The target was a putative pterin-4-alpha-carbinolamine dehydratase from Ulvibacterium.

Target sequence: MEKLSERTITERLEKFERWQYKDGAIEANFTFKDFREAFSMMTHIAFECEAHNHHPDWTNVYNSLKIRLNTHDAGGVTEKDFQLAHSIEEIIL

Starting nanobody, numbered sequentially along its chain: QVQLVESGGGLVQAGGSLRLSCTASGRPISEFNMAWFRQAPGKEREFLATVTSIDDTKYYMDSVKGRFTISRDKGKNTVYLQMDSLKPEDTAVYYCTALEDPLNMDFYWGQGTQVTVSS

Predicted starting complex, target first:
Amino acid sequence: MEKLSERTITERLEKFERWQYKDGAIEANFTFKDFREAFSMMTHIAFECEAHNHHPDWTNVYNSLKIRLNTHDAGGVTEKDFQLAHSIEEIIL
Amino acid sequence: QVQLVESGGGLVQAGGSLRLSCTASGRPISEFNMAWFRQAPGKEREFLATVTSIDDTKYYMDSVKGRFTISRDKGKNTVYLQMDSLKPEDTAVYYCTALEDPLNMDFYWGQGTQVTVSS
Repeated sequence: MEKLSERTITERLEKFERWQYKDGAIEANFTFKDFREAFSMMTHIAFECEAHNHHPDWTNVYNSLKIRLNTHDAGGVTEKDFQLAHSIEEIIL
Repeated sequence: QVQLVESGGGLVQAGGSLRLSCTASGRPISEFNMAWFRQAPGKEREFLATVTSIDDTKYYMDSVKGRFTISRDKGKNTVYLQMDSLKPEDTAVYYCTALEDPLNMDFYWGQGTQVTVSS
């Protein structure tokens, strides 16, 4: 899987309004009602990541979750990252 | 370390029911978010259902919602998958999975149990 050009990433992000290209990854921030909801959503997302065999770099502080996706072996963002972003949005949104 | 052993698989006729068990050893299942996956021949593995450690919340994928039920018995250190209204397309190896902390994404996997649904 080869990394996508910045132009291609920008074009794909037109369909992912909550995500932006930043520092070699696509990134989104989500806010939940409380920590229990954030934890439960992270749990669901984690199992989907395992099904995709593709995992985010993410940060949780209380009800806030920042998700960063890239493909380490490719050195950048690939189609796998967009596929996972789509799945994450279906869980959260 | 936790070890997971699935059991209860077998041959069942379409429309039938089966209950899978996943018994954990080494650590209590209360420390983990537990899930079931399956993989049919020639297909990618599929996440099916999970029960969270924090509040016993359950999530089901659409393919099994209404037919499958995940549950756990902390006293027996066991997680179950009740499978009703089985279809030939449910034929697969079923795996139990444990995740202690979603931030770390360190998954523990069982070896699987075969379920075969005949028409």

All structures and binding changes described here were predicted by computation, and none was measured.

Trial 1 made the edit I54V in the binder's CDR2, where the isoleucine lay against target F35, R36 and F39. The edit lowered predicted affinity. Valine only grazed R36, and binder N33 lost its contact with target F39. With one carbon fewer, the side chain was probably too short to reach the two aromatic rings. The starting design remained the parent sequence.

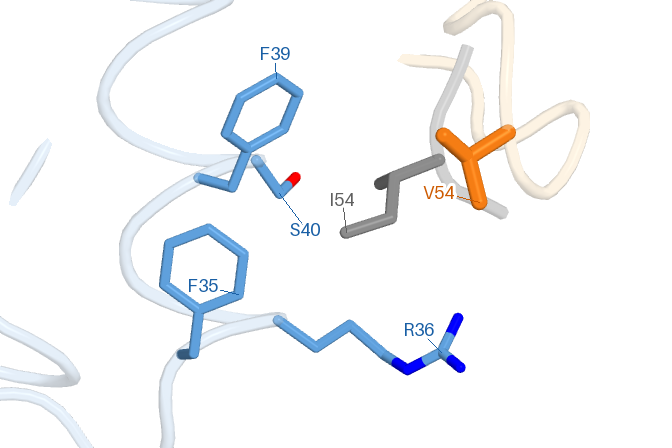
I54V beside target F35, R36, F39 and S40, with the old side chain in gray, the new one in orange and target residues in blue. Here and below, any dashes link polar atoms that lie close in one sampled model; some don't hold up in repeat predictions, and the text doesn't count them.

Trial 2 made one change to the binder, Y59F, at a CDR2 tyrosine that rested on target S40 and H44. The predicted outcome for binding was essentially no change. Phenylalanine touched the same two residues, which suggested that the tyrosine hydroxyl contributed little. The edit was not carried forward.

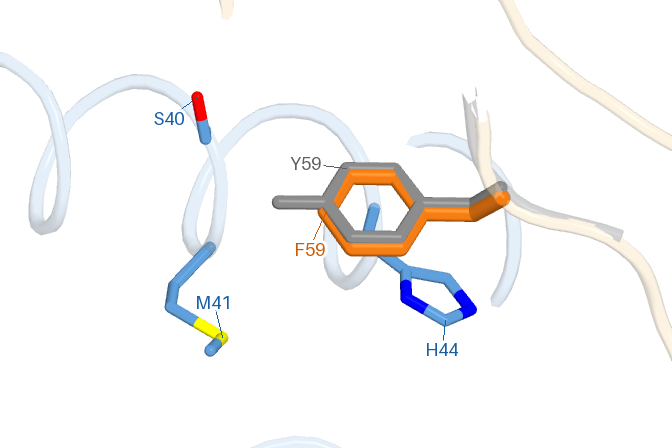
Y59F with target S40, M41 and H44.

Trial 3 introduced T52V in CDR2, where the threonine touched target T43. According to the structural model, the edit increased binding, and it entered the parent sequence. Valine kept T43 and added target F39 and S40, although binder I54 lost target F35. Valine has nearly the shape of threonine, with a methyl in place of the hydroxyl, so the gain probably came from offering a fully nonpolar surface to this stretch of helix.

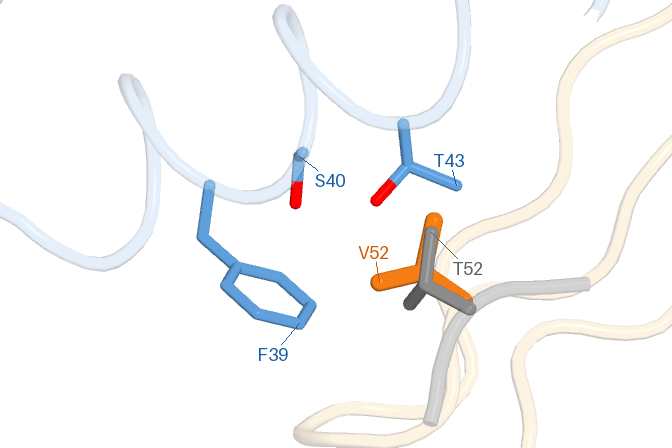
T52V with target F39, S40 and T43.

Trial 4 tried V52Y, replacing the valine that now met target F39, S40 and T43. With this edit, binding was expected to be poorer. Tyrosine touched S40 and T43 but not F39. Binder I54 regained target F35, but binder Y59 lost target S40, and target E50 lost both its contact with binder F37 and its salt bridge to binder R45. Such distant changes suggested that the large ring had shifted the whole binder. V52 stayed.

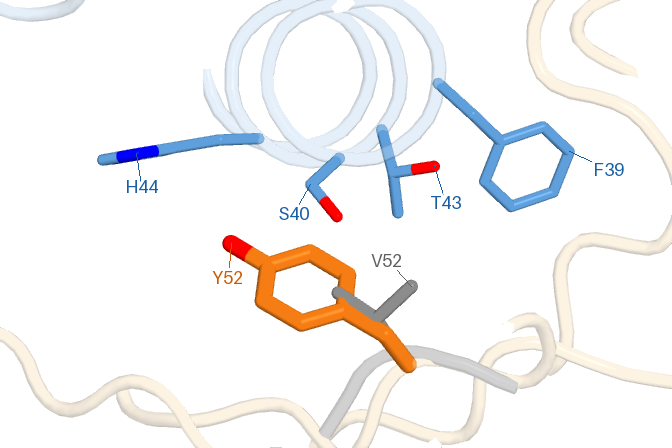
V52Y near target F39, S40, T43 and H44.

Trial 5 combined A35Y+V52N+L99V. Binder A35 in CDR1 and L99 in CDR3 both touched target F47, while V52 lay on target F39, S40 and T43. Together the edits sharply lowered predicted affinity, and all were dropped. The variant could not be placed reliably on the target, so its contacts were unknown. Crowding by tyrosine, added polarity from asparagine and the shorter reach of valine were all plausible causes, but this trial could not separate them.

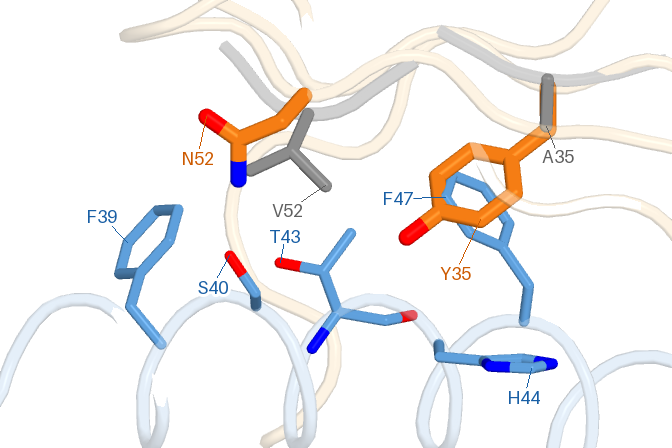
A35Y and V52N, with the variant laid onto the earlier design's pose, beside target F39, S40, T43, H44 and F47.

Trial 6 made the change Y59I, at the CDR2 tyrosine lying against target S40 and H44. The computed outcome for binding was an improvement, and I59 joined V52 in the parent sequence. Isoleucine touched only H44. Binder V52 also lost target S40 and T43, and binder R45 lost its salt bridge to target E50, so the contacts did not explain the gain. A compact aliphatic side chain may simply have fitted beside H44 better than a ring.

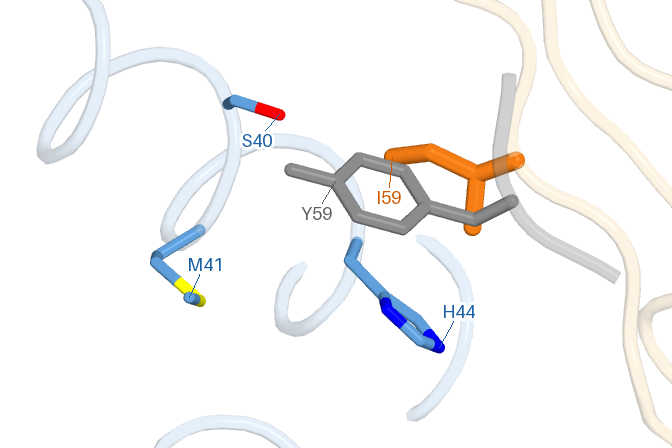
Y59I with target S40, M41 and H44.

Trial 7 combined K58L+N104D+M105L. Neither K58 in CDR2 nor N104 in CDR3 had a lasting contact with the target, while M105 in CDR3 touched target H55, P56 and W58. In the model, the combination increased binding, and all three edits passed into the parent sequence. L105 kept the methionine's partners and added target A46, while L58 and D104 still had no consistent partner. Branched, less flexible leucine may have suited this patch, but the other two edits made the binder more negative and could have acted indirectly, so none could be credited alone.

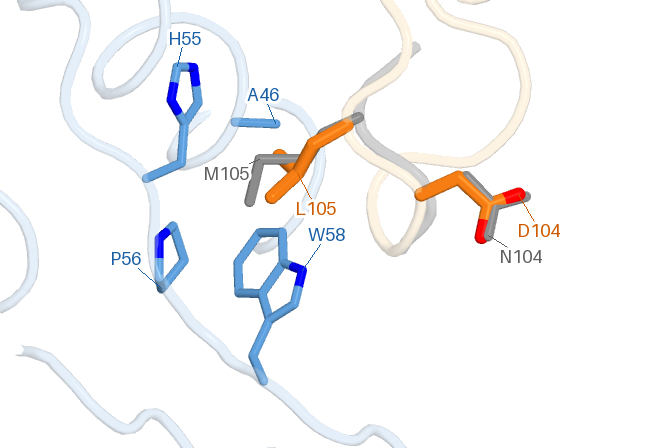
M105L and N104D with target A46, H55, P56 and W58.

Trial 8 tested I54L in CDR2, where the isoleucine now touched target R36 and F39. With leucine there, binding was expected to be comparable. Leucine kept both contacts and also reached target F35, while binder N33 lost target F39. The two isomers seemed to cover this patch about equally well, and the parent sequence kept I54.

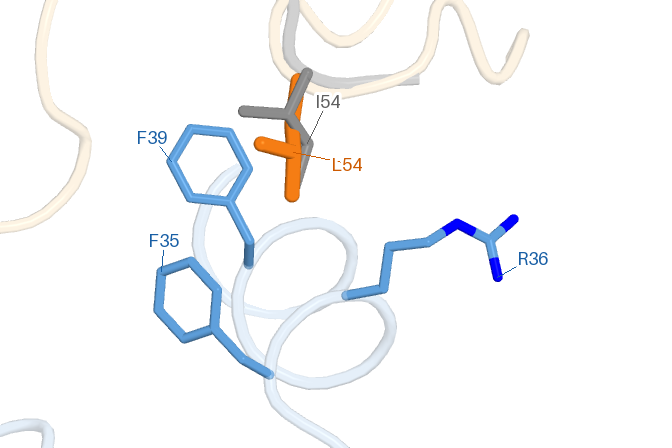
I54L beside target F35, R36 and F39.

Trial 9 made the edit A35W, at the CDR1 alanine whose methyl group met target F47. This cut predicted affinity severely, and the model found no dependable arrangement for the complex. Binder F37, F47, T50, L99 and F107 also gathered around that target ring, so there was probably no room for an indole. The same crowding could have affected tyrosine at this position in trial 5. A35 was retained.

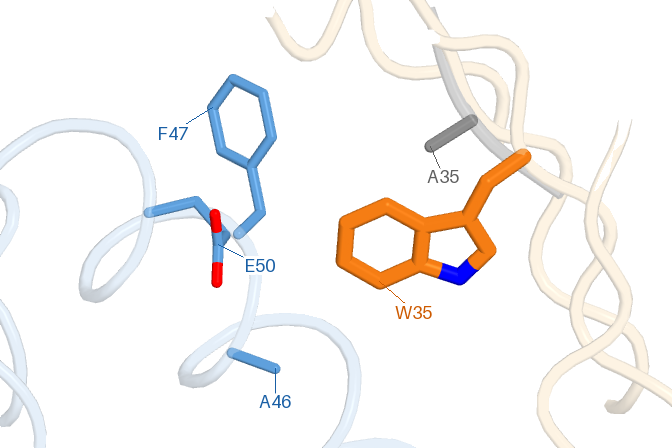
A35W with target A46, F47 and E50.

Trial 10 made the change N33D in CDR1, where the asparagine touched target F39, T43 and F47. The predicted result was a decline in binding. Aspartate kept T43 and F47 and formed a hydrogen bond to T43, and binder P102 gained a backbone hydrogen bond to target W58, but position 33 no longer reached F39. The new bonds apparently did not repay that loss and the cost of burying a charge beside aromatic rings. The edit was set aside.

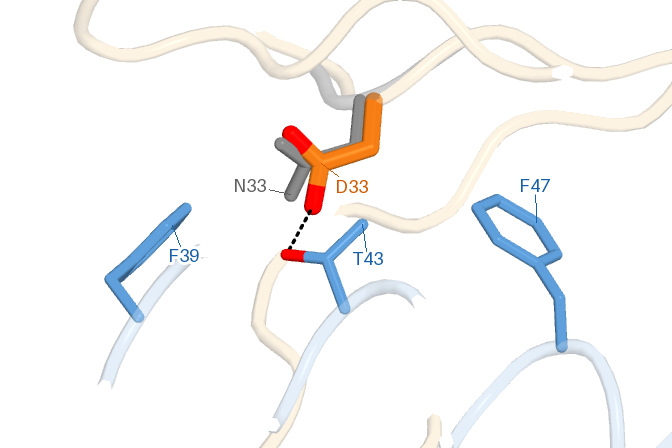
N33D among target F39, T43 and F47.

Trial 11 introduced I59N, at the CDR2 isoleucine resting on target H44. According to the structural model, binding decreased greatly, and I59 stayed. Asparagine still touched H44, while binder V52 gained target S40 and binder T97 gained target F47. However, three binder framework residues lost partners: E44 its hydrogen bond to target H52, R45 its contact with target A51, and M61 its contact with target H44. Position 59 seemed to need nonpolar surface, which an amide of similar size could not supply.

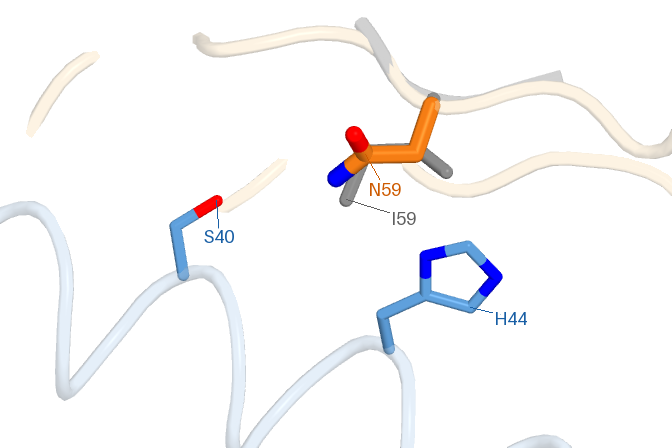
I59N next to target S40 and H44.

Trial 12 tried L103Y in CDR3. In the parent sequence, this leucine lay across target M42, W58, T59 and N60 and made a backbone hydrogen bond to W58. With the edit made, binding was predicted to be poorer. Tyrosine touched target F39, M42 and N60 and hydrogen-bonded to N60, but left W58 and T59. Binder P102 picked up a backbone bond to W58 while losing target T43, and binder N33 lost target F39. The larger ring probably disturbed the loop's fit along the target strand. L103 was kept.

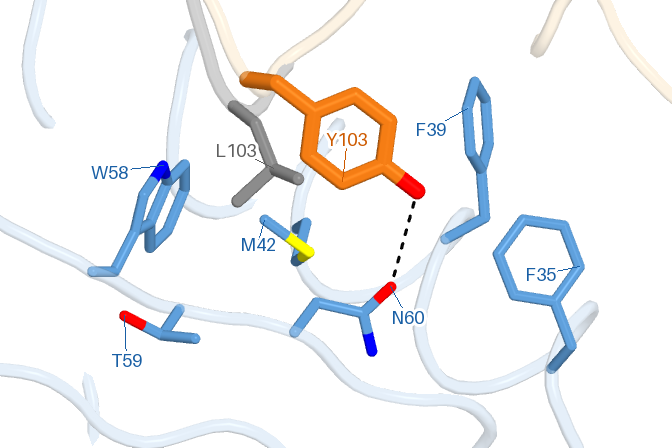
L103Y with target F35, F39, M42, W58, T59 and N60.

Trial 13 made the edit I54P, at the CDR2 isoleucine that touched target R36 and F39. It lowered computed affinity by a wide margin and was discarded. Proline held no stable contact with the target, binder N33 lost target F39, and the hydrogen bond from binder E44 to target H52 disappeared. Proline has little reach and restricts the backbone, so it may have reshaped the loop as well as uncovering the patch.

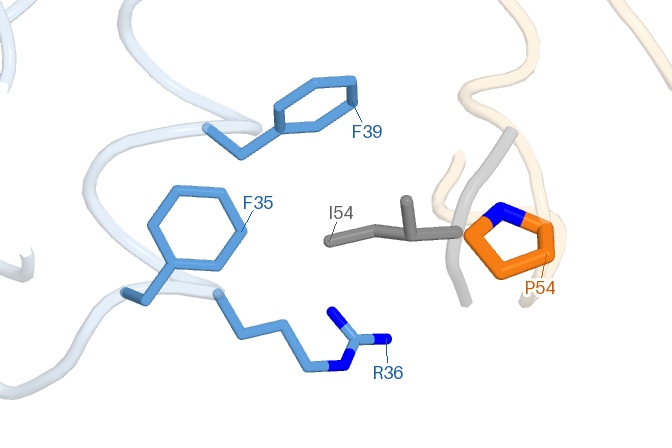
I54P near target F35, R36 and F39.

Trial 14 changed the binder by F107G, at a CDR3 phenylalanine that sat against target A46, F47 and E50. The modelled outcome for binding was a steep decline, and the binder could no longer be positioned with confidence. Removing the ring probably opened a gap in the hydrophobic cluster around target F47, and glycine may also have loosened the loop. The parent sequence kept F107.

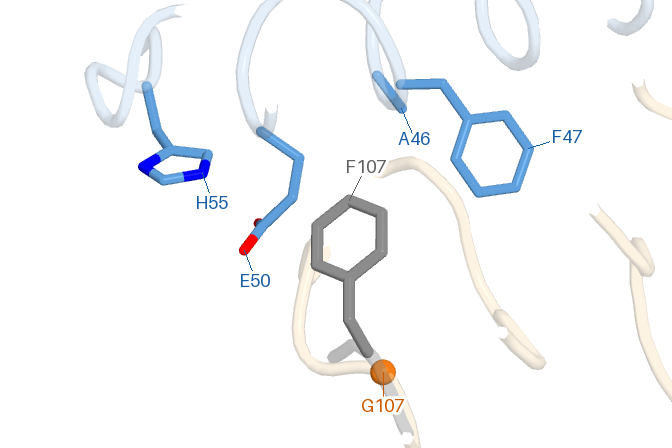
F107G with target A46, F47, E50 and H55.

Trial 15 introduced D55W in CDR2, where the aspartate lay against target R36 and formed a salt bridge with it. The model indicated that the edit decreased binding. Tryptophan spread over target F35, R36 and F39, but the salt bridge was gone. Binder I54 also lost R36, binder N33 lost F39, and binder E44 lost its bond to target H52. The broader contact apparently did not make up for the charge pair and these other losses. D55 stayed.

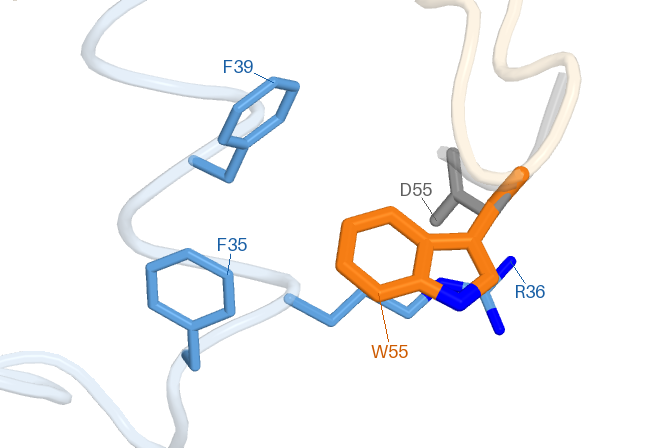
D55W beside target F35, R36 and F39.

Trial 16 tested I59Y, putting the original tyrosine in place of the isoleucine that touched target H44. With this reversal, binding was expected to be weaker. Tyrosine touched target S40 and H44, and binder V52 regained S40, but binder M61 lost H44 and binder E44 lost its hydrogen bond to target H52. The result agreed with trial 6 and suggested that isoleucine let the framework settle more closely on the target. I59 was retained.

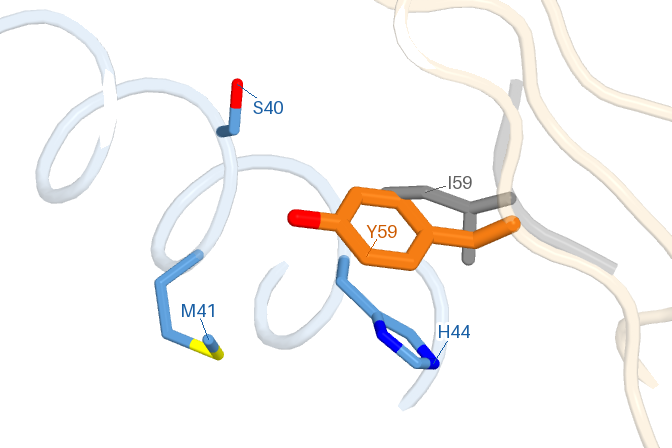
I59Y with target S40, M41 and H44.

Trial 17 made the edit N33V, at the CDR1 asparagine that met target F39, T43 and F47. It reduced predicted affinity greatly and was not kept. Valine touched T43 and F47 but missed F39. Binder I54 gained target F35, while binder M61 lost target H44 and binder L103 lost its packing against target W58 and N60. Since aspartate had also missed F39, the position seemed to depend on the shape and neutral polarity of asparagine.

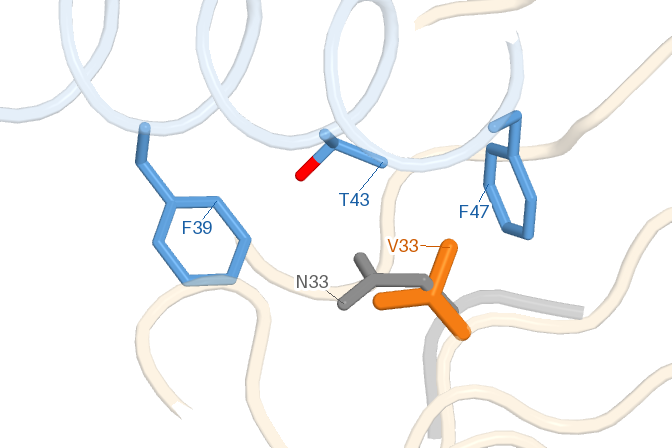
N33V among target F39, T43 and F47.

Trial 18 made the change V52H in CDR2, where the valine touched target F39 and T43. The predicted outcome was a large decline in binding, and V52 remained. Histidine touched target S40 and T43 but not F39. Binder N33 also lost F39, binder F47 lost target H44, and binder E44 lost its bond to target H52. As with tyrosine, a ring appeared too bulky for this site, and histidine's greater polarity may have added to the cost.

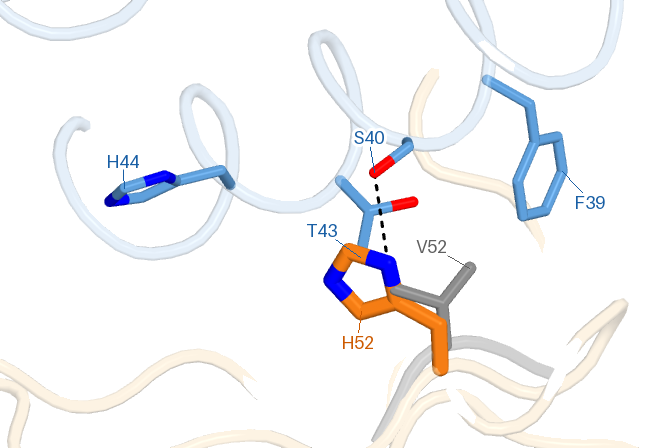
V52H near target F39, S40, T43 and H44.

The best design overall came from trial 7 and carried T52V+K58L+Y59I+N104D+M105L. It was predicted to bind far better than the starting nanobody, and its interface was modelled with confidence.

Final sequence: QVQLVESGGGLVQAGGSLRLSCTASGRPISEFNMAWFRQAPGKEREFLATVVSIDDTLIYMDSVKGRFTISRDKGKNTVYLQMDSLKPEDTAVYYCTALEDPLDLDFYWGQGTQVTVSS

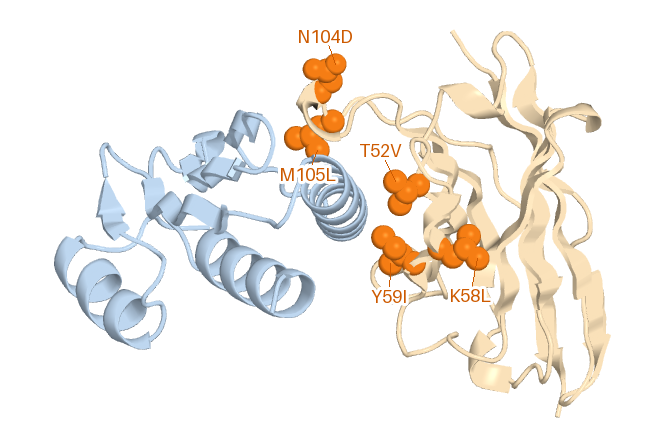
The whole final complex, with the target in pale blue, the binder in pale orange and the side chains that differ from the start as orange spheres.

Taken together, the predictions favored a binder that covered the target's helical face with closely fitted, mostly nonpolar side chains. Target F47 was the center, surrounded by binder N33, A35, F37, F47, T50, L99 and F107. Here the model preferred a small residue at binder position 35, asparagine over aspartate or valine at 33, and retention of the ring at 107. In CDR2, it favored valine at 52 against target F39 and T43, isoleucine or leucine at 54 to reach F39, and isoleucine at 59 on target H44. In CDR3, leucine at 103 suited the target strand from W58 to N60, and leucine at 105 met target A46, H55, P56 and W58, though it was only tested together with L58 and D104.

Polar contacts bordered this core. The predictions favored keeping binder D55 paired with target R36. The binder framework also made hydrogen bonds from R45 and W109 to target E50 and from E44 to target H52, although those positions were never edited. The changes to avoid, by these predictions, were bulky rings at binder positions 35, 52, 55 and 103, valine or proline at 54, a polar amide or a return to an aromatic ring at 59, and glycine at 107. Extra contacts or hydrogen bonds did not reliably improve predicted binding when other parts of the interface gave way.